Biochemist: The target is 4a-hydroxytetrahydrobiopterin dehydratase: MLLPNGWSEVEGRLMREWTFPDFLQAKAFVDAVSELCEVQQHHAEFHFGWGYAIIESYTHDQQCITQLDIDLATAINQLEVEA

The starting binder is a nanobody: QVQLVESGGGLVQAGDSLRLSCAASGRTSIISAVAWFRQAPGKEREFVAAISWNANLTYYADSVRGRFTISKDNAKNTVNLRMNSLKSEDTAIYYCAARADPRFSFLLPPGNADYWGQGTQVTVSS

The predicted pose of the binder on its target:
Amino acid sequence: MLLPNGWSEVEGRLMREWTFPDFLQAKAFVDAVSELCEVQQHHAEFHFGWGYAIIESYTHDQQCITQLDIDLATAINQLEVEA
Amino acid sequence: QVQLVESGGGLVQAGDSLRLSCAASGRTSIISAVAWFRQAPGKEREFVAAISWNANLTYYADSVRGRFTISKDNAKNTVNLRMNSLKSEDTAIYYCAARADPRFSFLLPPGNADYWGQGTQVTVSS
């Protein structure tokens, strides 16, 4: 299975961690991922706090990683944290 | 409210550049995110680009990524869309939209927008 850049398979789930300077940036990132989930009608699980966010995705009704998870991860990779 | 006014639209040739501006006025302190959408004749409104109001986070539709740049001028309460390498497929009315909810710092689906501008026409002739 070809994983998007930066993502790993962990216990049957697609997972990636990001680091940020503070809580504001981490929450903004999670808010943006939440919007992507709504657009794609496929939802991830979020773990975040001061300076980090971890996104996990898998397809519950298939009990595995599917193309839906790959598509969501690819879109998340296209969020740009910029000046 | 909040008032949003787009400007900078016009008629250009394929390959040209344009810069759209979205000026926000009124109670702008409640704006949490801004996005551009566009609607071509006979088509549904589609997402173009988004920017968080207080974070340096942006996102682009696949069709414009690498050609368009969204940016914010905090001093002027404006959000700009610089459109390079314009194609005839970019012809549309361009709308600025804002989310005014401090709990949410991004805007992608049009249904999450709280305020809309009136639109500015961009026409790209080949």

Structural biologist: Nothing here is measured in a lab; every structure and effect is a computed prediction.

Biochemist: Numbering each chain sequentially, binder F104 grazes target D31, while binder L108 lies against target E35 and L36, with a backbone hydrogen bond to E35. How would F104Y/L108N change the interaction?

Structural biologist: It would weaken it greatly, by prediction, leaving no reliable binding pose. Polar asparagine may be a poor substitute for leucine against target L36.

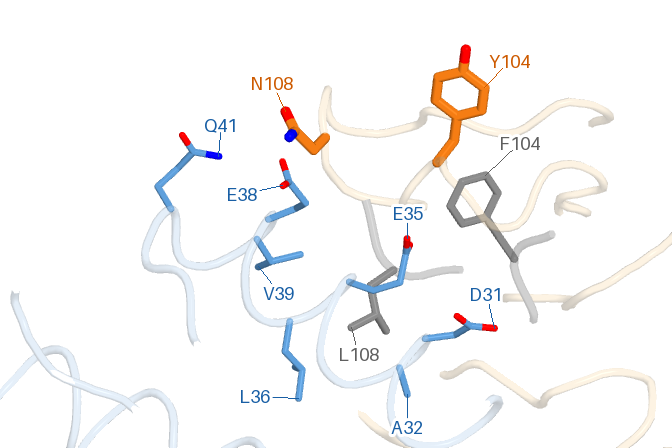
F104Y/L108N overlaid on the earlier pose, with old side chains gray, new ones orange, and target residues, including D31, E35 and L36, blue. Throughout, dashed lines are the polar contacts of just the one model drawn; a bond that most other predictions lack is treated as absent in the text.

Biochemist: Binder L57 touches target L79 and V81, and binder R103 has a backbone hydrogen bond to target K27. Does the L57F/R103K variant lose affinity?

Structural biologist: Yes, much predicted affinity is lost, and placement becomes uncertain. Phenylalanine keeps the hydrophobic character, so its bulk may be the problem, though R103K could contribute.

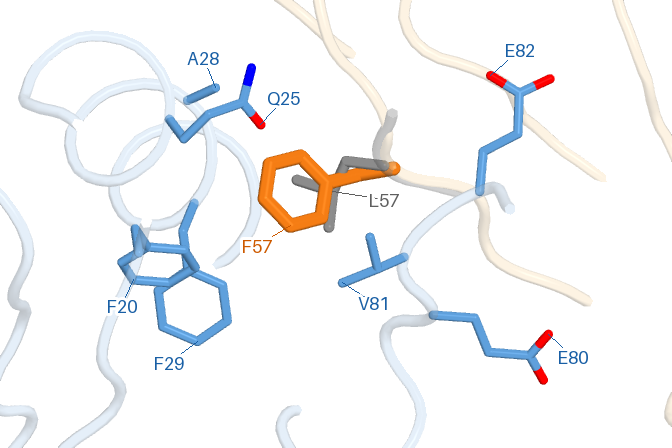
L57F near target A28, F29 and V81.

Biochemist: Binder N54 brushes target L24, and binder R99 forms a salt bridge with target E35. Will the target be bound less tightly after N54R/R99K?

Structural biologist: Yes, far less tightly in the prediction, with no dependable pose. Lysine keeps the charge but may lack arginine's reach toward E35.

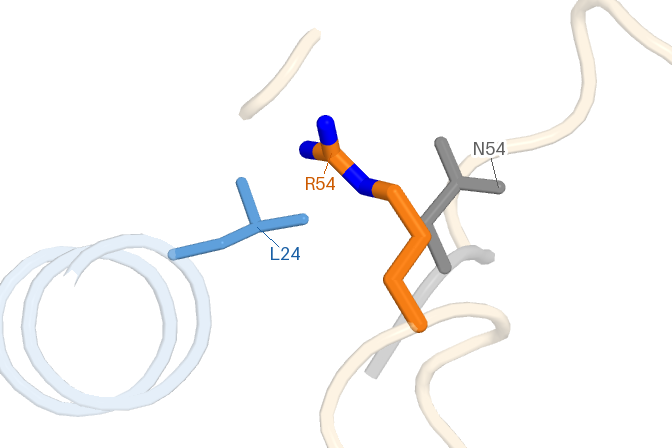
N54R beside target L24.

Biochemist: Binder L108 and N112 both hydrogen-bond to target E35. Say whether L108R/N112H raises binding.

Structural biologist: It doesn't; it sharply lowers computed binding, and the contacts can't be trusted. Changing two partners of E35 may unsettle that patch.

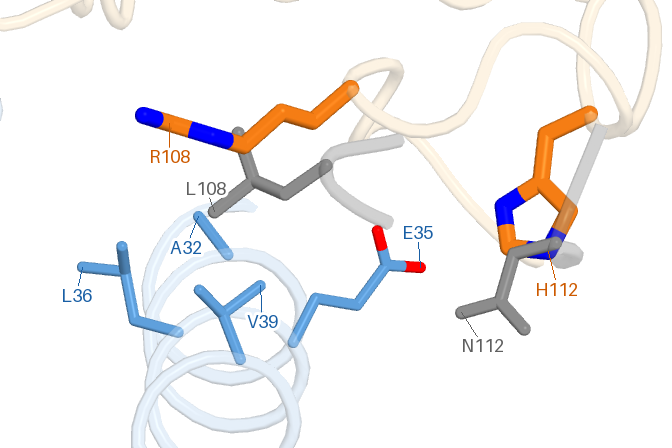
L108R/N112H near target E35, L36 and V39.

Biochemist: At those same partners of target E35, should I expect L108P/N112K to boost binding?

Structural biologist: No, expect a steep decline, without a credible pose. Proline restricts the backbone and lacks an amide hydrogen, which could disrupt the bond to E35.

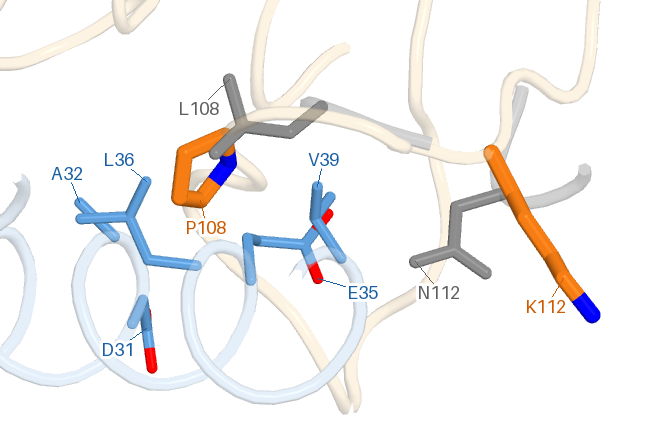
L108P/N112K overlaid on the earlier pose near target E35 and L36.

Biochemist: Binder S105 hydrogen-bonds to target D31, and binder L108 covers target E35 and L36. How would S105Q/L108K change the interaction?

Structural biologist: It would weaken the modelled interaction severely. No clear arrangement emerges; perhaps these longer polar side chains fit poorly where the binder's CDR3 loop meets the target helix.

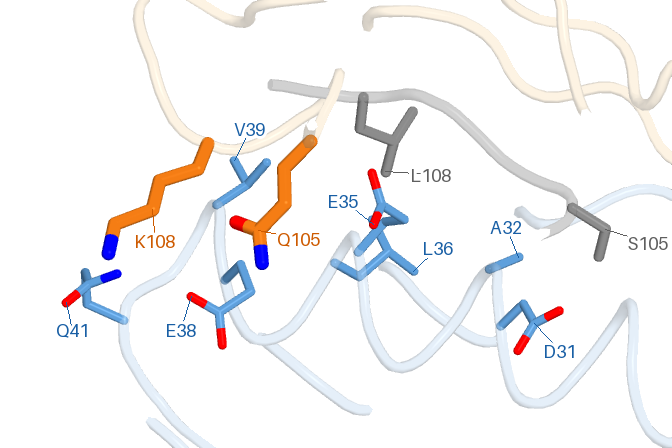
S105Q/L108K overlaid on the earlier pose near target D31, E35 and L36.

Biochemist: Binder S105 bonds to target D31, while binder P109 rests on target E35 and V39. Does the S105T/P109L variant lose affinity?

Structural biologist: No, it gains a great deal of predicted affinity and becomes the running best. T105 keeps the hydrogen bonds to D31, and L109 lies against target E38 and V39. Threonine preserves the hydroxyl, and leucine may cover the helix better, but neither substitution can be credited alone.

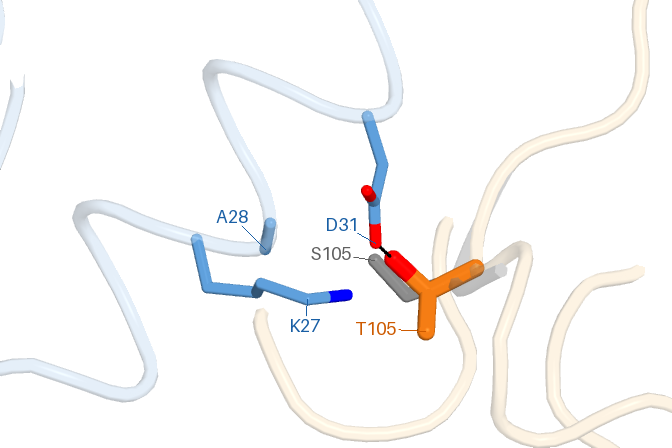
S105T near target K27, A28 and D31.

Biochemist: Building on that design, binder A55 skims target Q25 and A28, and binder L108 contacts target E35, L36 and V39. Will the target be bound less tightly after A55W/L108E?

Structural biologist: Yes, predicted binding is far looser, and the pose is unresolved. Glutamate may be repelled by E35, and tryptophan may be too large.

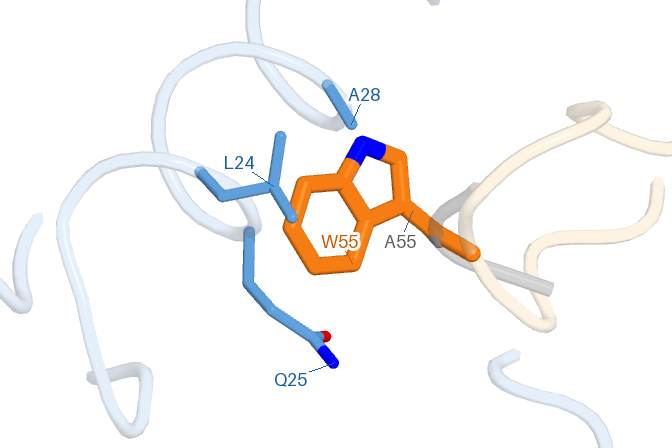
A55W overlaid on the earlier pose near target L24, Q25 and A28.

Biochemist: Binder N54 only just reaches target L24, and binder T105 bonds to target D31. Say whether N54T/T105N raises binding.

Structural biologist: It doesn't; computed binding drops steeply. T54 makes no lasting contact. N105 touches target A28 and still hydrogen-bonds to D31, but the backbone bond is gone, suggesting that asparagine shifts the loop.

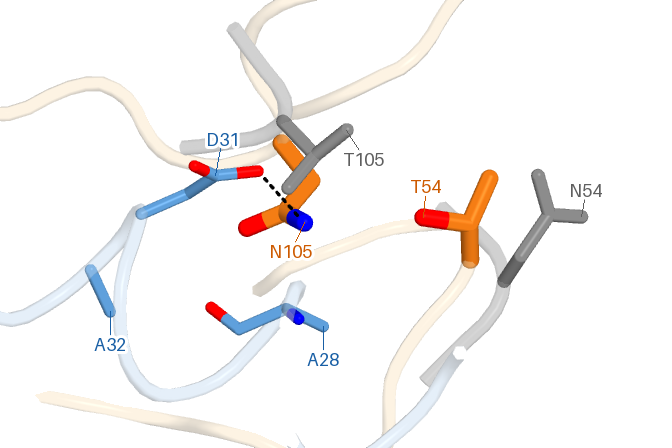
N54T/T105N with target A28, D31 and A32.

Biochemist: Binder R99 pairs with target E35, and binder L109 sits on target E38 and V39. Should I expect R99K/L109M to boost binding?

Structural biologist: No, expect a decline. M109 keeps both neighbours, whereas K99 has no consistent contact with the target. The lost salt bridge is the likelier cause, in keeping with the earlier round containing R99K.

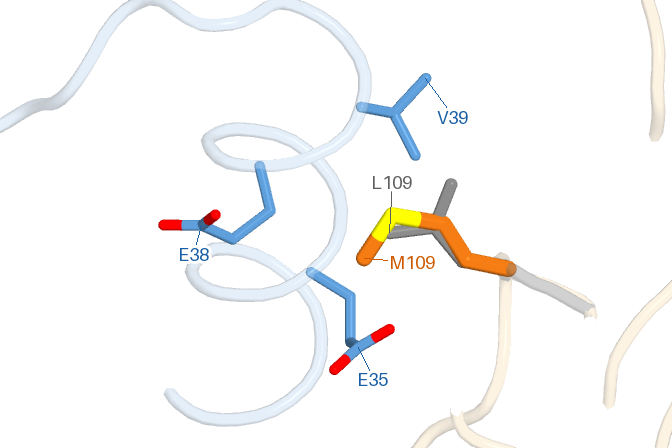
L109M near target E35, E38 and V39.

Biochemist: With binder T105 on target D31, and binder L109 on target E38 and V39, how would T105F/L109K change the interaction?

Structural biologist: It would weaken it drastically, according to the prediction, which offers no trustworthy pose. Phenylalanine has no hydroxyl for D31, and lysine may suit V39 poorly despite the acidic E38 nearby.

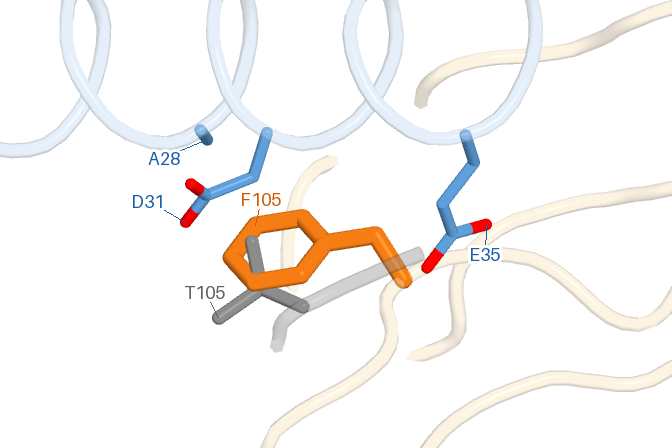
T105F near target A28, D31 and E35.

Biochemist: Binder L57 contacts target L79 and V81, and binder F106 contacts target A32 and L79. Does the L57E/F106V variant lose affinity?

Structural biologist: Yes, a large loss is predicted, with no settled placement. Adding a charge and removing an aromatic ring probably both spoil this hydrophobic patch.

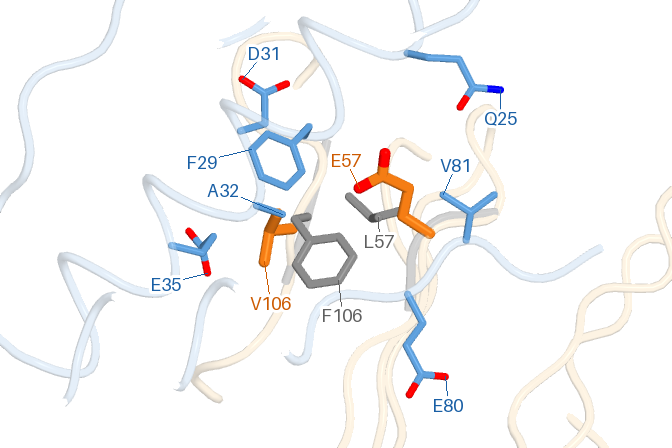
L57E/F106V overlaid on the earlier pose near target F29, A32 and V81.

Biochemist: Binder A55 hardly reaches target Q25 and A28, and binder T58 bonds backbone to backbone with target E80. Will the target be bound less tightly after A55H/T58R?

Structural biologist: No, more tightly by prediction, making this the running best. H55 settles against Q25 and A28. R58 keeps the backbone bond, lies along E80, and forms salt bridges with target E80 and E82, although binder N56 loses its backbone bond to E82. Charge pairing and fuller packing may both help.

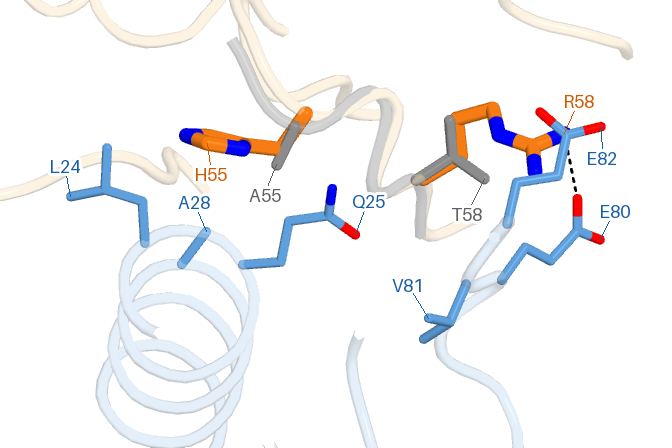
A55H/T58R near target Q25, A28, E80 and E82.

Biochemist: In that design, binder P102 grazes target K27, and binder L108 still covers target E35, L36 and V39. Say whether P102E/L108R raises binding.

Structural biologist: It doesn't; modelled binding falls greatly. E102 remains peripheral, and R108 keeps E35 and V39 but loses L36. Elsewhere, binder L57 picks up target F29, and binder T105 loses its packing against target D31. Every replacement of L108 has accompanied a large decline, suggesting that its hydrophobic fit matters, though each came with another substitution.

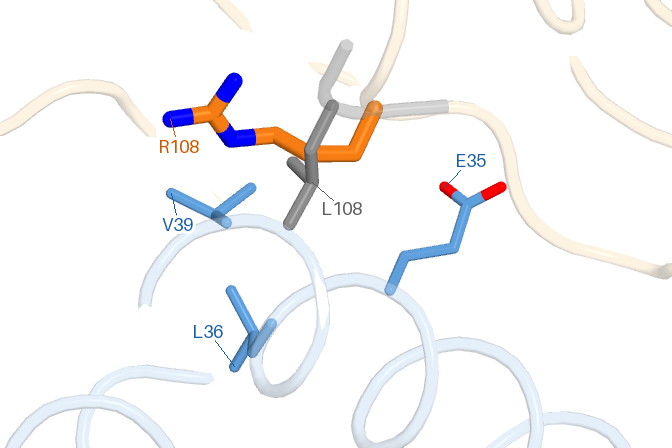
L108R near target E35, L36 and V39.

Biochemist: Binder Y59 lies against target L36, Q78 and L79, while binder R103 now just brushes target K27 and D31. Should I expect Y59G/R103H to boost binding?

Structural biologist: No, expect a large decline. G59 scarcely reaches L79, H103 makes a backbone hydrogen bond to K27, and binder L57 trades target A28 for A32. Removing the tyrosine ring probably leaves a gap that these contacts cannot offset.

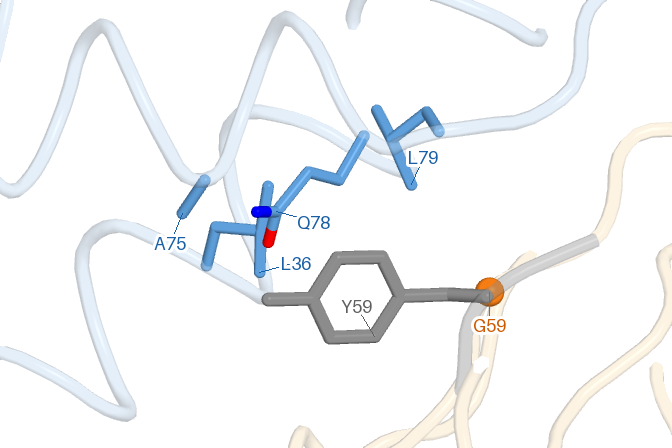
Y59G near target L36, Q78 and L79.

Biochemist: Binder R99 bridges to target E35, and binder T105 both touches and hydrogen-bonds to target D31. How would R99S/T105V change the interaction?

Structural biologist: It would greatly weaken the predicted interaction, leaving the geometry uncertain. Serine has no charge, and valine matches threonine's shape without its hydroxyl, so both acidic residues probably lose a partner.

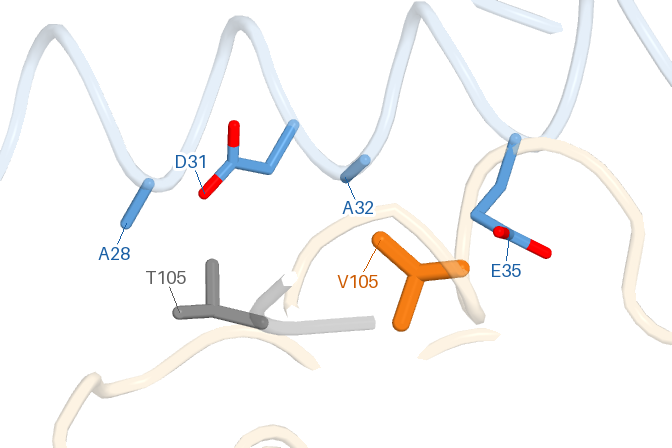
T105V overlaid on the earlier pose near target A28, D31 and A32.

Biochemist: Binder F106 rests against target A32 and L79, and binder L107 lightly touches target E35. Does the F106Y/L107I variant lose affinity?

Structural biologist: Yes, computed affinity falls sharply, with no reliable contacts to explain it. Tyrosine's hydroxyl may be unwelcome in that nonpolar spot, or isoleucine's branching may distort the loop.

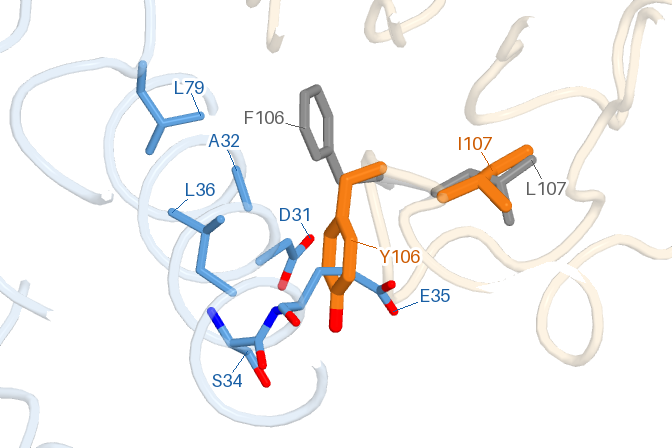
F106Y/L107I overlaid on the earlier pose near target A32, E35 and L79.

Biochemist: Binder T105 engages target D31, while binder L107 skims target E35. Will the target be bound less tightly after T105R/L107K?

Structural biologist: Yes, far less tightly, as modelled, and without a convincing pose. Positive charges look complementary to this acidic helix, but arginine may not fit where threonine sits.

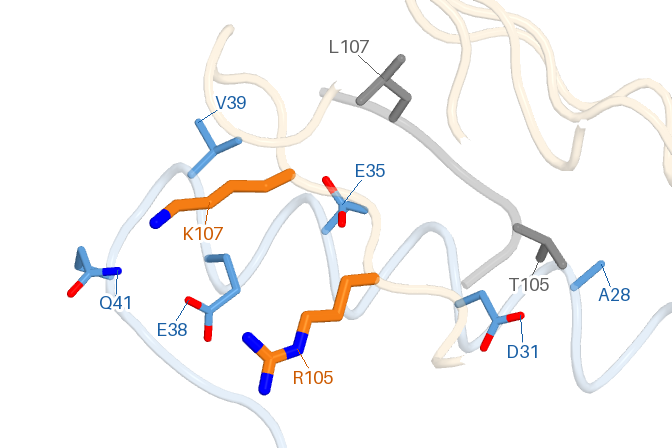
T105R/L107K overlaid on the earlier pose near target D31, E35 and E38.

Biochemist: Which design is best overall?

Structural biologist: The one carrying A55H/T58R/S105T/P109L, which has a confidently modelled interface and is predicted to bind far better than the start: QVQLVESGGGLVQAGDSLRLSCAASGRTSIISAVAWFRQAPGKEREFVAAISWNHNLRYYADSVRGRFTISKDNAKNTVNLRMNSLKSEDTAIYYCAARADPRFTFLLLPGNADYWGQGTQVTVSS

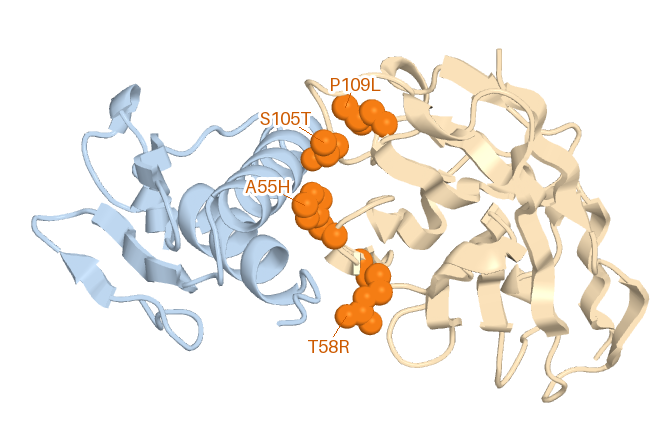
The final complex, with the target pale blue, the binder pale orange and the A55H/T58R/S105T/P109L side chains as orange spheres.

Biochemist: What does this target want from a binder?

Structural biologist: The predictions favor close hydrophobic packing bordered by partners for the target's acidic residues. Substitutions came in pairs, so individual preferences are inferences.

In the binder's CDR3, they favor arginine at 99 for target E35, which binder N112 also hydrogen-bonds, and a small hydroxyl-bearing residue at 105 for target D31. Phenylalanine at 106 covers target A32 and L79, while leucines at 108 and 109 cover target E35, L36, E38 and V39.

In the binder's CDR2, they favor histidine at 55 against target Q25 and A28, leucine at 57 against target A28 and V81, arginine at 58 for target E80 and E82, and tyrosine at 59 across target L36, Q78 and L79. Binder N56, Y60 and R65 also contact the target but were never varied.

They disfavor charged or polar replacements for binder L57 and L108, large side chains at 105, shortening R99, and removing the ring of Y59 or F106. Even conservative substitutions can accompany large predicted losses, and added positive charge seems to help only where the side chain also fits.